# Fitting a minibinder to a Paenibacillus DUF4440 protein

How can a small helical protein hold a surface that is partly greasy and partly charged? This site on a DUF4440 domain-containing protein from Paenibacillus mixes aromatic and aliphatic side chains with charges and exposed backbone. A binder must cover the nonpolar parts while leaving the polar groups a partner or access to water.

Target: MVADERDIVAYFYQSLNNGDYVTAYSLLGSEWQSGISYEDFRAGYLNTGYIMLGSPTLEEEDDGALVSVDITAEERRKSDTVYQGYRMSYTVGYENGEIKILHGKGKKI

Starting 69-residue minibinder: DIKEKIEEVVEEAEDFLDEVEEDEEFSAIIYLSLINGLISLANIDDISDEDKEKYKNLIKRFLEVAKKQ

Predicted structure:
């Protein structure tokens, strides 16, 4: 059961952490999916390890919800593994009665 | 201003491509967010055909770069 929009973002990362890229991809809105295939989506995470989530915050917007969260991703490099922080913002809304992540923006921190 | 936000997405996308092409490390997190932005730009109402083609070409380059990882 998903309590609110923050839970969808957490579920997205939990799915990635479990290697369940099918579920993670399914949470993306149809516009996002129209531009990137499942295979290309999954391939992007080949060198990404565990992702640690901070505490997400929720702001209701006119046409959805804005979820903000800081994350730290374990990233495999050529010679070592680093932990890279990101500040993320996601727009979460509904498509055909299903809650989806519609847009995402992030920057390194 | 919406034009400034568009220019920021395009500039960030081009910078990302340059960094990866110069053998910098590939960030899946930044990649996914930038390609989402480009997809949104390509779907803007009343967008010129020239601009739409520009955004679609950037998306194509993103997909090509990801396949090399």
């Amino acid at each position: 059961m998903v309590a609110d929009e923050r839970d969808i973002v957490a579920y997205f990362y939990q799915s990635l952490n479990n290697g369940d890229y099918v579920t993670a991809y399914s949470l993306l809105g149809s516009e996002w999916q129209s531009g990137i295939s499942y295979e290309d989506f999954r391939a992007g995470y080949l060198n990404t390890g565990y992702i640690m989530l901070g505490s997400p915050t929720l702001e209701e917007e006119d046409d959805g919800a804005l979820v903000s969260v800081d994350i730290t991703a374990e990233e495999r490099r050529k010679s070592d593994t680093v932990y890279q922080g990101y500040r993320m913002s996601y727009t979460v809304g509904y498509e055909n009665g299903e809650i989806k992540i519609l847009h995402g923006k992030g920057k390194k921190i | 201003d919406i034009k400034e936000k568009i220019e920021e997405v395009v500039e960030e996308a081009e910078d990302f491509l340059d960094e990866v092409e110069e053998d910098e490390e590939f960030s899946a997190i930044i990649y996914l967010s930038l390609i989402n932005g480009l997809i949104s730009l390509a779907n803007i109402d009343d967008i010129s055909d020239e601009d739409k083609e520009k955004y679609k070409n950037l998306i194509k380059r993103f997909l090509e770069v990801a396949k090399k990882q």

All structures and binding effects here are computed, and only experiments could confirm them. Each round mutates the incumbent, the best design so far. Mutated residues belong to the binder, and the partners they touch belong to the target.

## Round 1: p.Tyr31Arg/p.Ile39Tyr

Problem: In the binder's second helix, Tyr31 rests on target Ile36, and Ile39 on Glu31, Trp32 and Gly35. Does p.Tyr31Arg/p.Ile39Tyr gain or lose predicted affinity?

Solution: It loses heavily, and no reliable pose emerges. A charge beside nonpolar Ile36 or crowding by the new tyrosine could be responsible; the paired mutations cannot be separated.

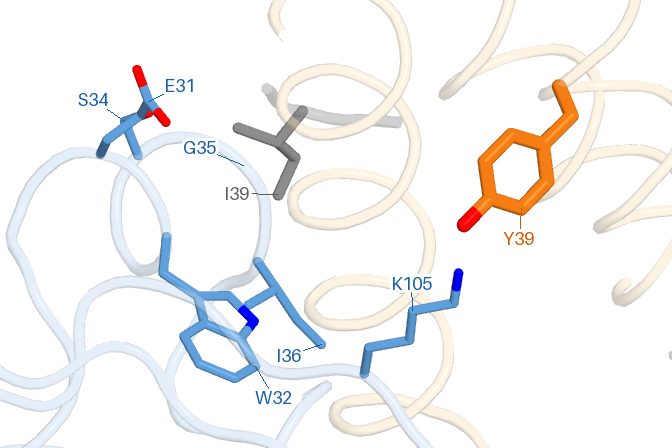
p.Ile39Tyr overlaid on the earlier pose near Glu31, Trp32 and Gly35, with the old side chain gray, the new orange and target residues blue. These views use one predicted model apiece and draw its polar contacts as dashes; the text goes by what most predictions agree on, which may be fewer bonds.

## Round 2: p.Ile35Glu

Problem: Ile35, in the same helix, also leans on target Ile36. Would p.Ile35Glu strengthen the modelled grip?

Solution: No, it weakens greatly, leaving the binder's placement uncertain. Burying a carboxylate against hydrocarbon probably costs too much lost hydration.

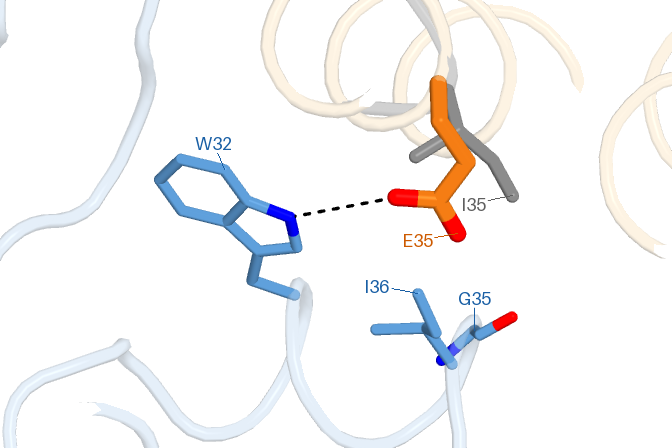
p.Ile35Glu beside target Trp32, Gly35 and Ile36.

## Round 3: p.Ala28Gly

Problem: Ala28, early in that helix, touches target Tyr45. Up, down or flat: where does p.Ala28Gly send predicted binding?

Solution: Up, and it becomes the incumbent. Gly28 only grazes Gly44, but binder Tyr31 now reaches Gly44, Leu32 reaches Tyr45, and Ser33 hydrogen-bonds to the Gly106 backbone, while some other packing lapses. Removing the methyl may let the helix settle more comfortably.

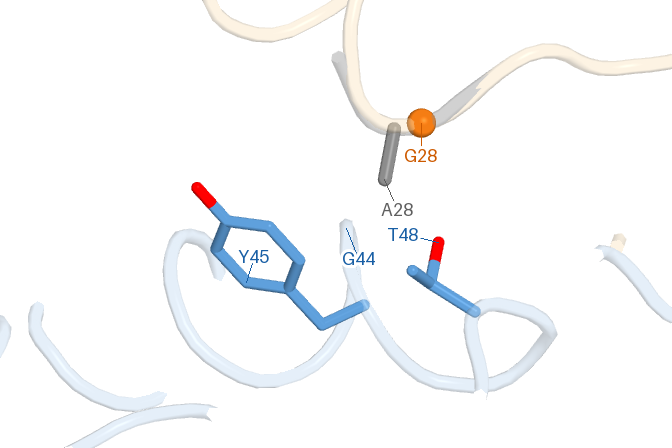
p.Ala28Gly beside target Gly44, Tyr45 and Thr48.

## Round 4: p.Asn36Ser

Problem: Mid-helix Asn36 touches target Trp32 and His103 and hydrogen-bonds to the Gly104 backbone. Suppose we introduce p.Asn36Ser: what happens to computed binding?

Solution: It stays put, as does the incumbent. Serine keeps Trp32 and the backbone bond and hydrogen-bonds to His103, so a hydroxyl apparently substitutes for the amide.

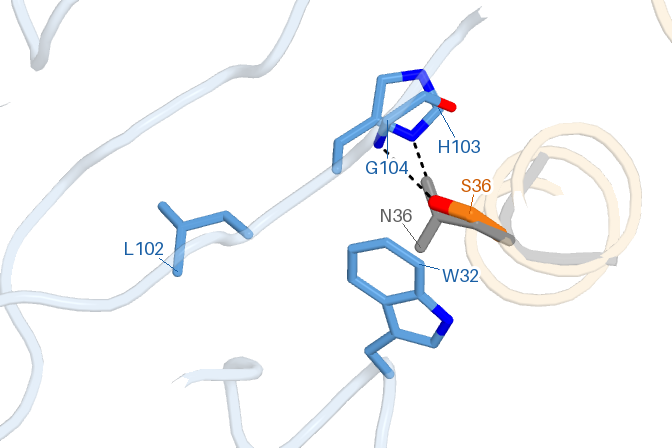
p.Asn36Ser beside target Trp32, His103 and Gly104.

## Round 5: p.Phe26His

Problem: Phe26, in the loop before the second helix, brushes target Gly44 and Arg77. Is p.Phe26His predicted to bind more strongly or weakly than the incumbent?

Solution: Far more weakly, with no dependable pose. Such light contacts do not explain this; perhaps the nonpolar ring supports the binder's own loop.

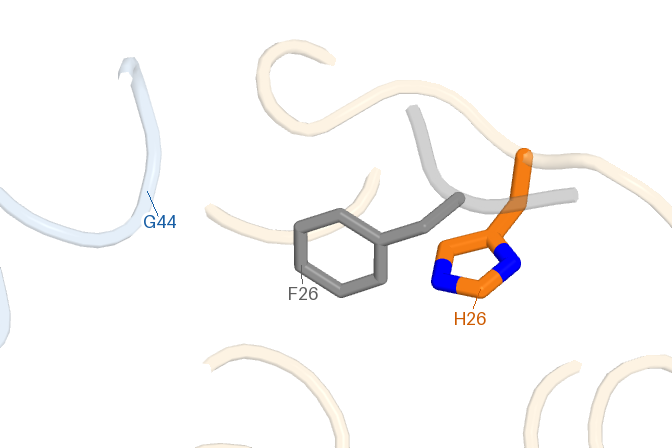
p.Phe26His beside target Gly44.

## Round 6: p.Asn36Phe

Problem: Asn36 still lies against target Trp32 and His103, bonded to the Gly104 backbone. Does p.Asn36Phe gain or lose predicted affinity?

Solution: It loses. The ring reaches Leu28, Trp32 and Phe41 but gives up the hydrogen bond, which extra nonpolar contact apparently cannot repay.

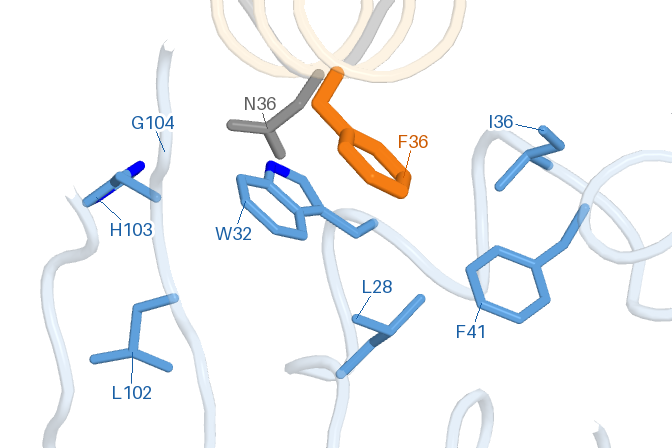
p.Asn36Phe among target Leu28, Trp32, Phe41 and Gly104.

## Round 7: p.Glu12Asp

Problem: Glu12, in the first helix, skims target Lys105. Would p.Glu12Asp tighten the modelled grip?

Solution: No, it stays roughly where it was, and the incumbent stands. The shorter acid has no lasting partner, but there was probably little to lose.

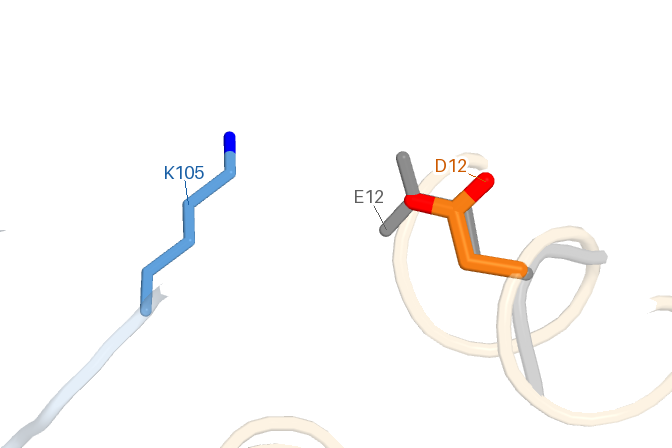
p.Glu12Asp near target Lys105.

## Round 8: p.Leu32Phe

Problem: Leu32, central to the second helix, sits against target Phe41, Gly44 and Tyr45. Does p.Leu32Phe move predicted binding up, down or neither?

Solution: Down, although the ring meets Phe12, Leu28, Trp32, Phe41 and Tyr45. A broad, rigid side chain may fit this aromatic pocket only with strain.

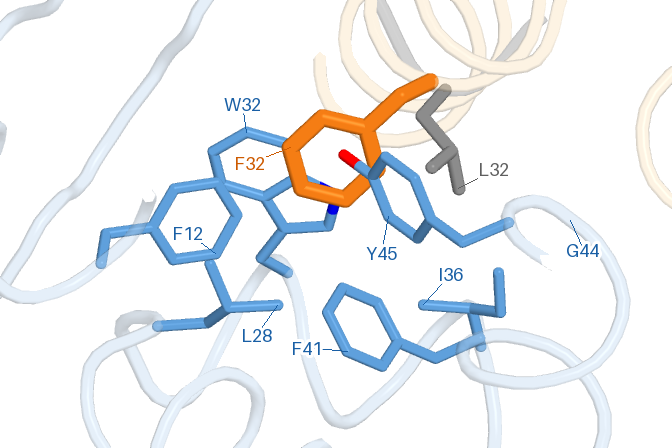
p.Leu32Phe among target Phe12, Trp32, Phe41 and Tyr45.

## Round 9: p.Leu32Met/p.Asn36Ser

Problem: Leu32 touches target Phe41, Gly44 and Tyr45, while Asn36 meets Trp32, His103 and Gly104. What happens to computed binding with p.Leu32Met/p.Asn36Ser?

Solution: It increases, and both mutations enter the incumbent. Met32 nestles against Ile36, Phe41 and Tyr45; Ser36 retains Trp32 and the Gly104 bond. Serine alone was neutral, which points to methionine, whose flexible chain may follow the pocket's contours, though the two could cooperate.

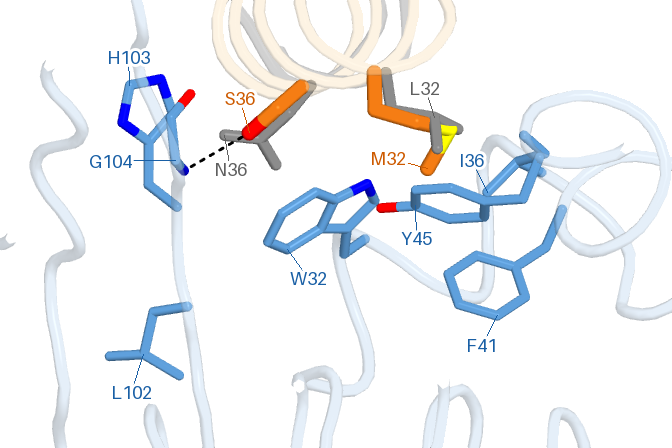
p.Leu32Met/p.Asn36Ser near target Trp32, Phe41, Tyr45 and Gly104.

## Round 10: p.Ile30Ala

Problem: Ile30, in the second helix, covers Tyr86 and Lys107 on the target's strands. Is p.Ile30Ala a stronger or weaker predicted binder?

Solution: Weaker. Alanine scarcely reaches Tyr86, and probably leaves the ring and lysine's hydrocarbon stem uncovered.

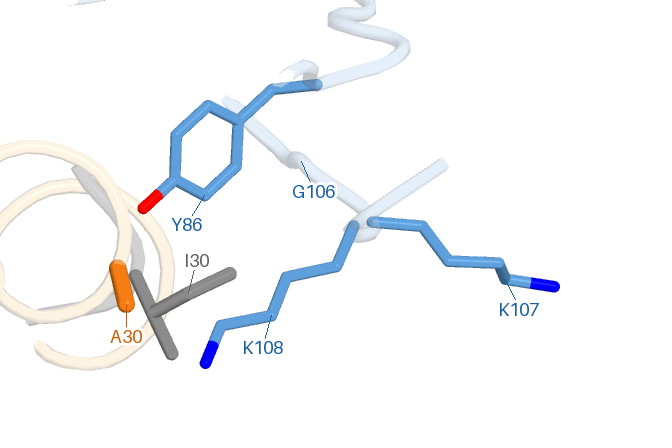
p.Ile30Ala beside target Tyr86, Lys107 and Lys108.

## Round 11: p.Glu25Leu

Problem: Loop residue Glu25 lies along target Arg77 and forms a salt bridge with it. Does p.Glu25Leu gain or lose predicted affinity?

Solution: It loses. Leucine still touches Arg77 but cannot pair with its charge, suggesting that the salt bridge matters.

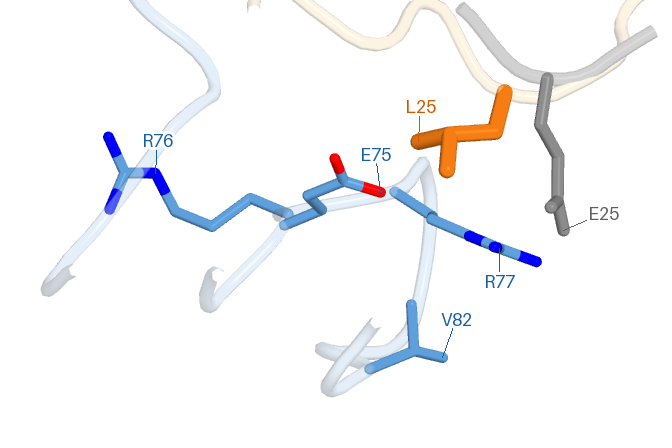
p.Glu25Leu beside target Glu75 and Arg77.

## Round 12: p.Phe62Leu

Problem: Phe62, in the third helix, has no persistent target contact. Would p.Phe62Leu strengthen the modelled grip?

Solution: Yes, and it joins the incumbent. Leu62 also stays clear of the target, yet binder Tyr31 and Ile35 regain target Ile36 as Ile39 leaves it, and Tyr31 hydrogen-bonds to the Asp40 backbone. Repacking within the binder may reposition its second helix.

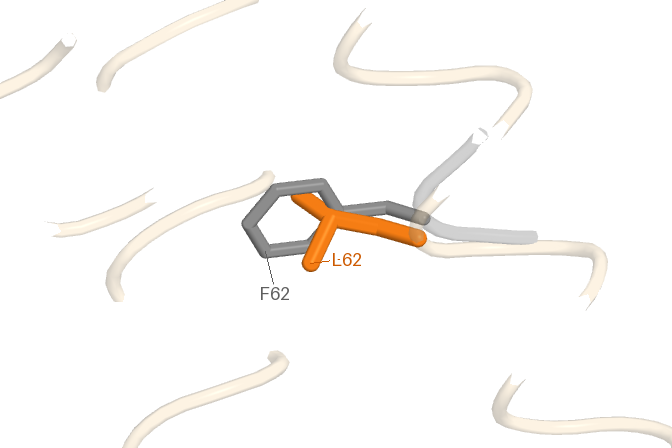
p.Phe62Leu, with no target residue near enough to draw.

## Round 13: p.Asp23Trp

Problem: Loop residue Asp23 now lacks a steady target partner. Is predicted binding up, down or flat with p.Asp23Trp?

Solution: Flat, so the incumbent remains. Tryptophan finds no partner either and presumably faces solvent, although binder Glu24 picks up a salt bridge to Lys78.

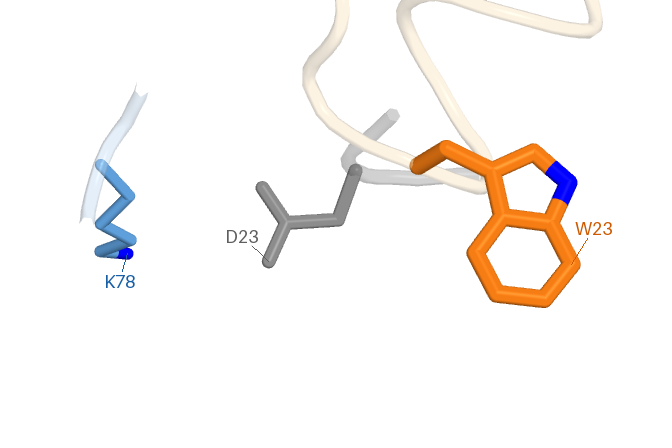
p.Asp23Trp near target Lys78.

## Round 14: p.Asp23Trp/p.Ile30Ala

Problem: Asp23 holds nothing on the target, whereas Ile30 spans Tyr86, Lys107 and Lys108. If we introduce p.Asp23Trp/p.Ile30Ala, what happens to computed binding?

Solution: It decreases. Trp23 stays unengaged and Ala30 merely grazes Tyr86. Given each mutation's earlier result alone, losing isoleucine is the likely cause.

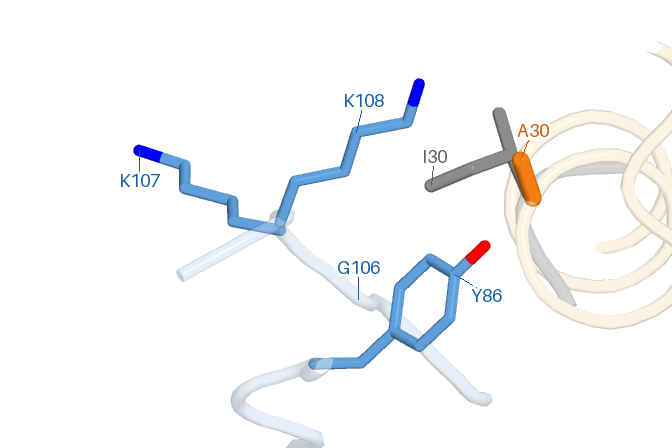
p.Ile30Ala near target Tyr86, Lys107 and Lys108.

## Round 15: p.Met32Ala/p.Asn43Asp

Problem: Met32 contacts target Trp32, Ile36, Phe41 and Tyr45; Asn43, farther along the helix, touches Glu31. Is p.Met32Ala/p.Asn43Asp expected to bind more strongly or weakly?

Solution: More weakly. Ala32 hardly reaches Trp32 and Tyr45, and Asp43 puts negative charge beside Glu31. An emptied pocket and repulsion are both plausible, and neither is isolated.

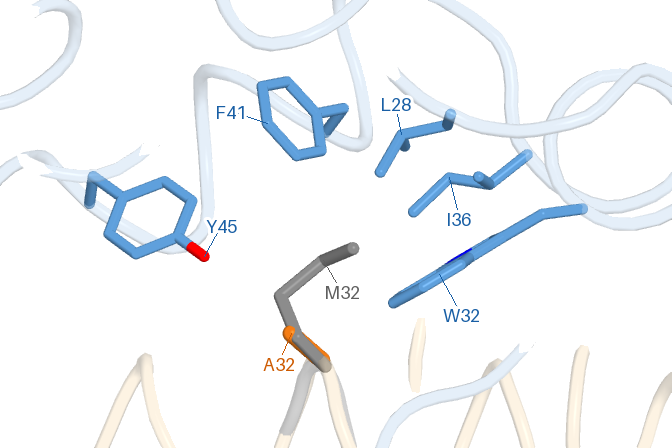
p.Met32Ala among target Trp32, Ile36, Phe41 and Tyr45.

## Round 16: p.Ser33Ala

Problem: Mid-helix Ser33 touches target Lys105 and hydrogen-bonds to the Gly106 backbone. Does p.Ser33Ala gain or lose predicted affinity?

Solution: Neither, and the incumbent stays. Alanine keeps Lys105 but drops the bond. New hydrogen bonds, including those from binder Ser40 to Glu31 and His103, may compensate.

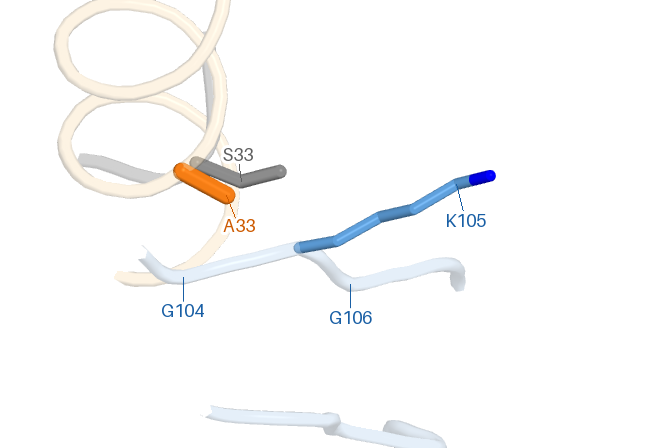
p.Ser33Ala beside target Gly104, Lys105 and Gly106.

## Round 17: p.Ile30Tyr

Problem: Ile30 lies across target Tyr86, Lys107 and Lys108. Would p.Ile30Tyr improve the modelled grip?

Solution: No, it weakens it. Tyrosine trades those partners for Gly106, and binder Tyr31 loses its Asp40 bond. With alanine also faring worse, this patch seems to favor isoleucine's size and shape.

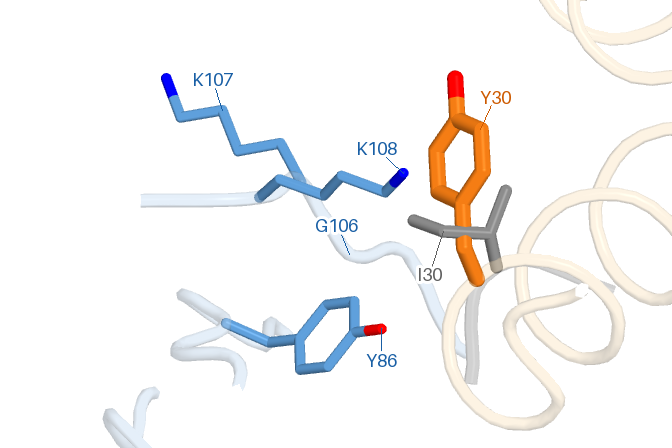
p.Ile30Tyr beside target Tyr86, Gly106 and Lys107.

## Round 18: p.Ser36Asn

Problem: Ser36 touches target Trp32 and bonds to the Gly104 backbone. Up, down or flat: what does p.Ser36Asn do to predicted binding?

Solution: Flat, so serine stays. Asparagine keeps both interactions and adds His103. Their equivalence here supports methionine as the source of round 9's gain.

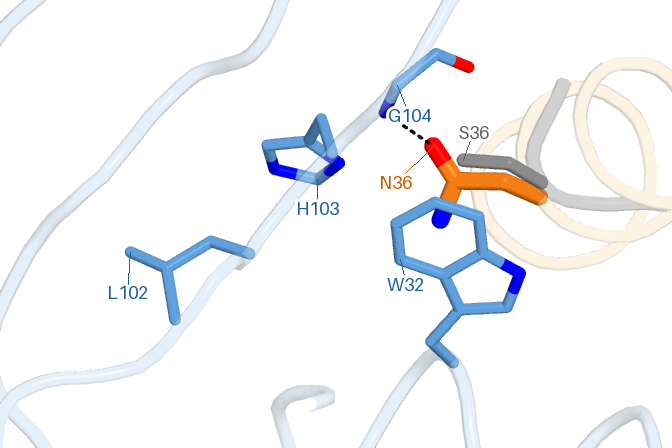
p.Ser36Asn beside target Trp32, His103 and Gly104.

## What this target wants

The best design carries p.Ala28Gly/p.Leu32Met/p.Asn36Ser/p.Phe62Leu. It is predicted to bind far better than the start, with a confidently modelled interface.

Final sequence: DIKEKIEEVVEEAEDFLDEVEEDEEFSGIIYMSLISGLISLANIDDISDEDKEKYKNLIKRLLEVAKKQ

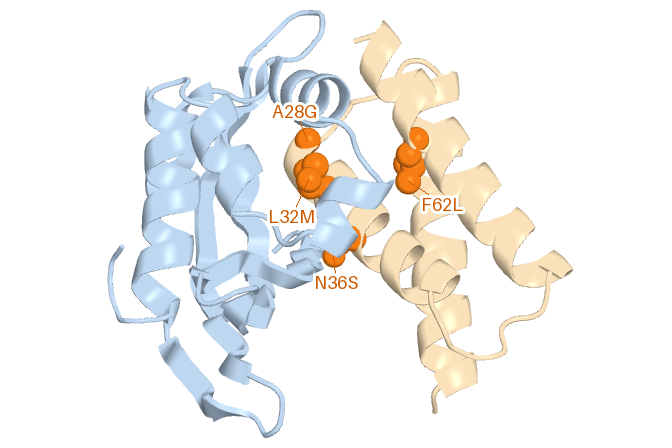
The final complex, with the target pale blue, the binder pale orange and the changed side chains as orange spheres.

The predictions favor an interface carried by the binder's second helix, with well-fitted nonpolar side chains: Met32 in the aromatic pocket, Ile30 over target Tyr86, Lys107 and Lys108, and Ile35 on target Ile36. Binder Ile29, Tyr31 and Ile39 extend this face, though none is tested alone.

They also favor glycine at binder position 28, a small hydrogen-bonding residue at 36 facing the Gly104 backbone, Glu25 opposite Arg77, phenylalanine at 26, and leucine at 62, away from the interface. Positions 12, 23 and 33 tolerate the replacements tried.

The predictions argue against aromatic rings at 30, 32 or 36, alanine at 30, histidine at 26, removing the charge at 25 and adding one at 35. Alanine at 32, acid at 43, arginine at 31 and tyrosine at 39 are suspect only from paired mutations. At this site, fit and suitable chemistry appear to matter more than simply touching more of the target.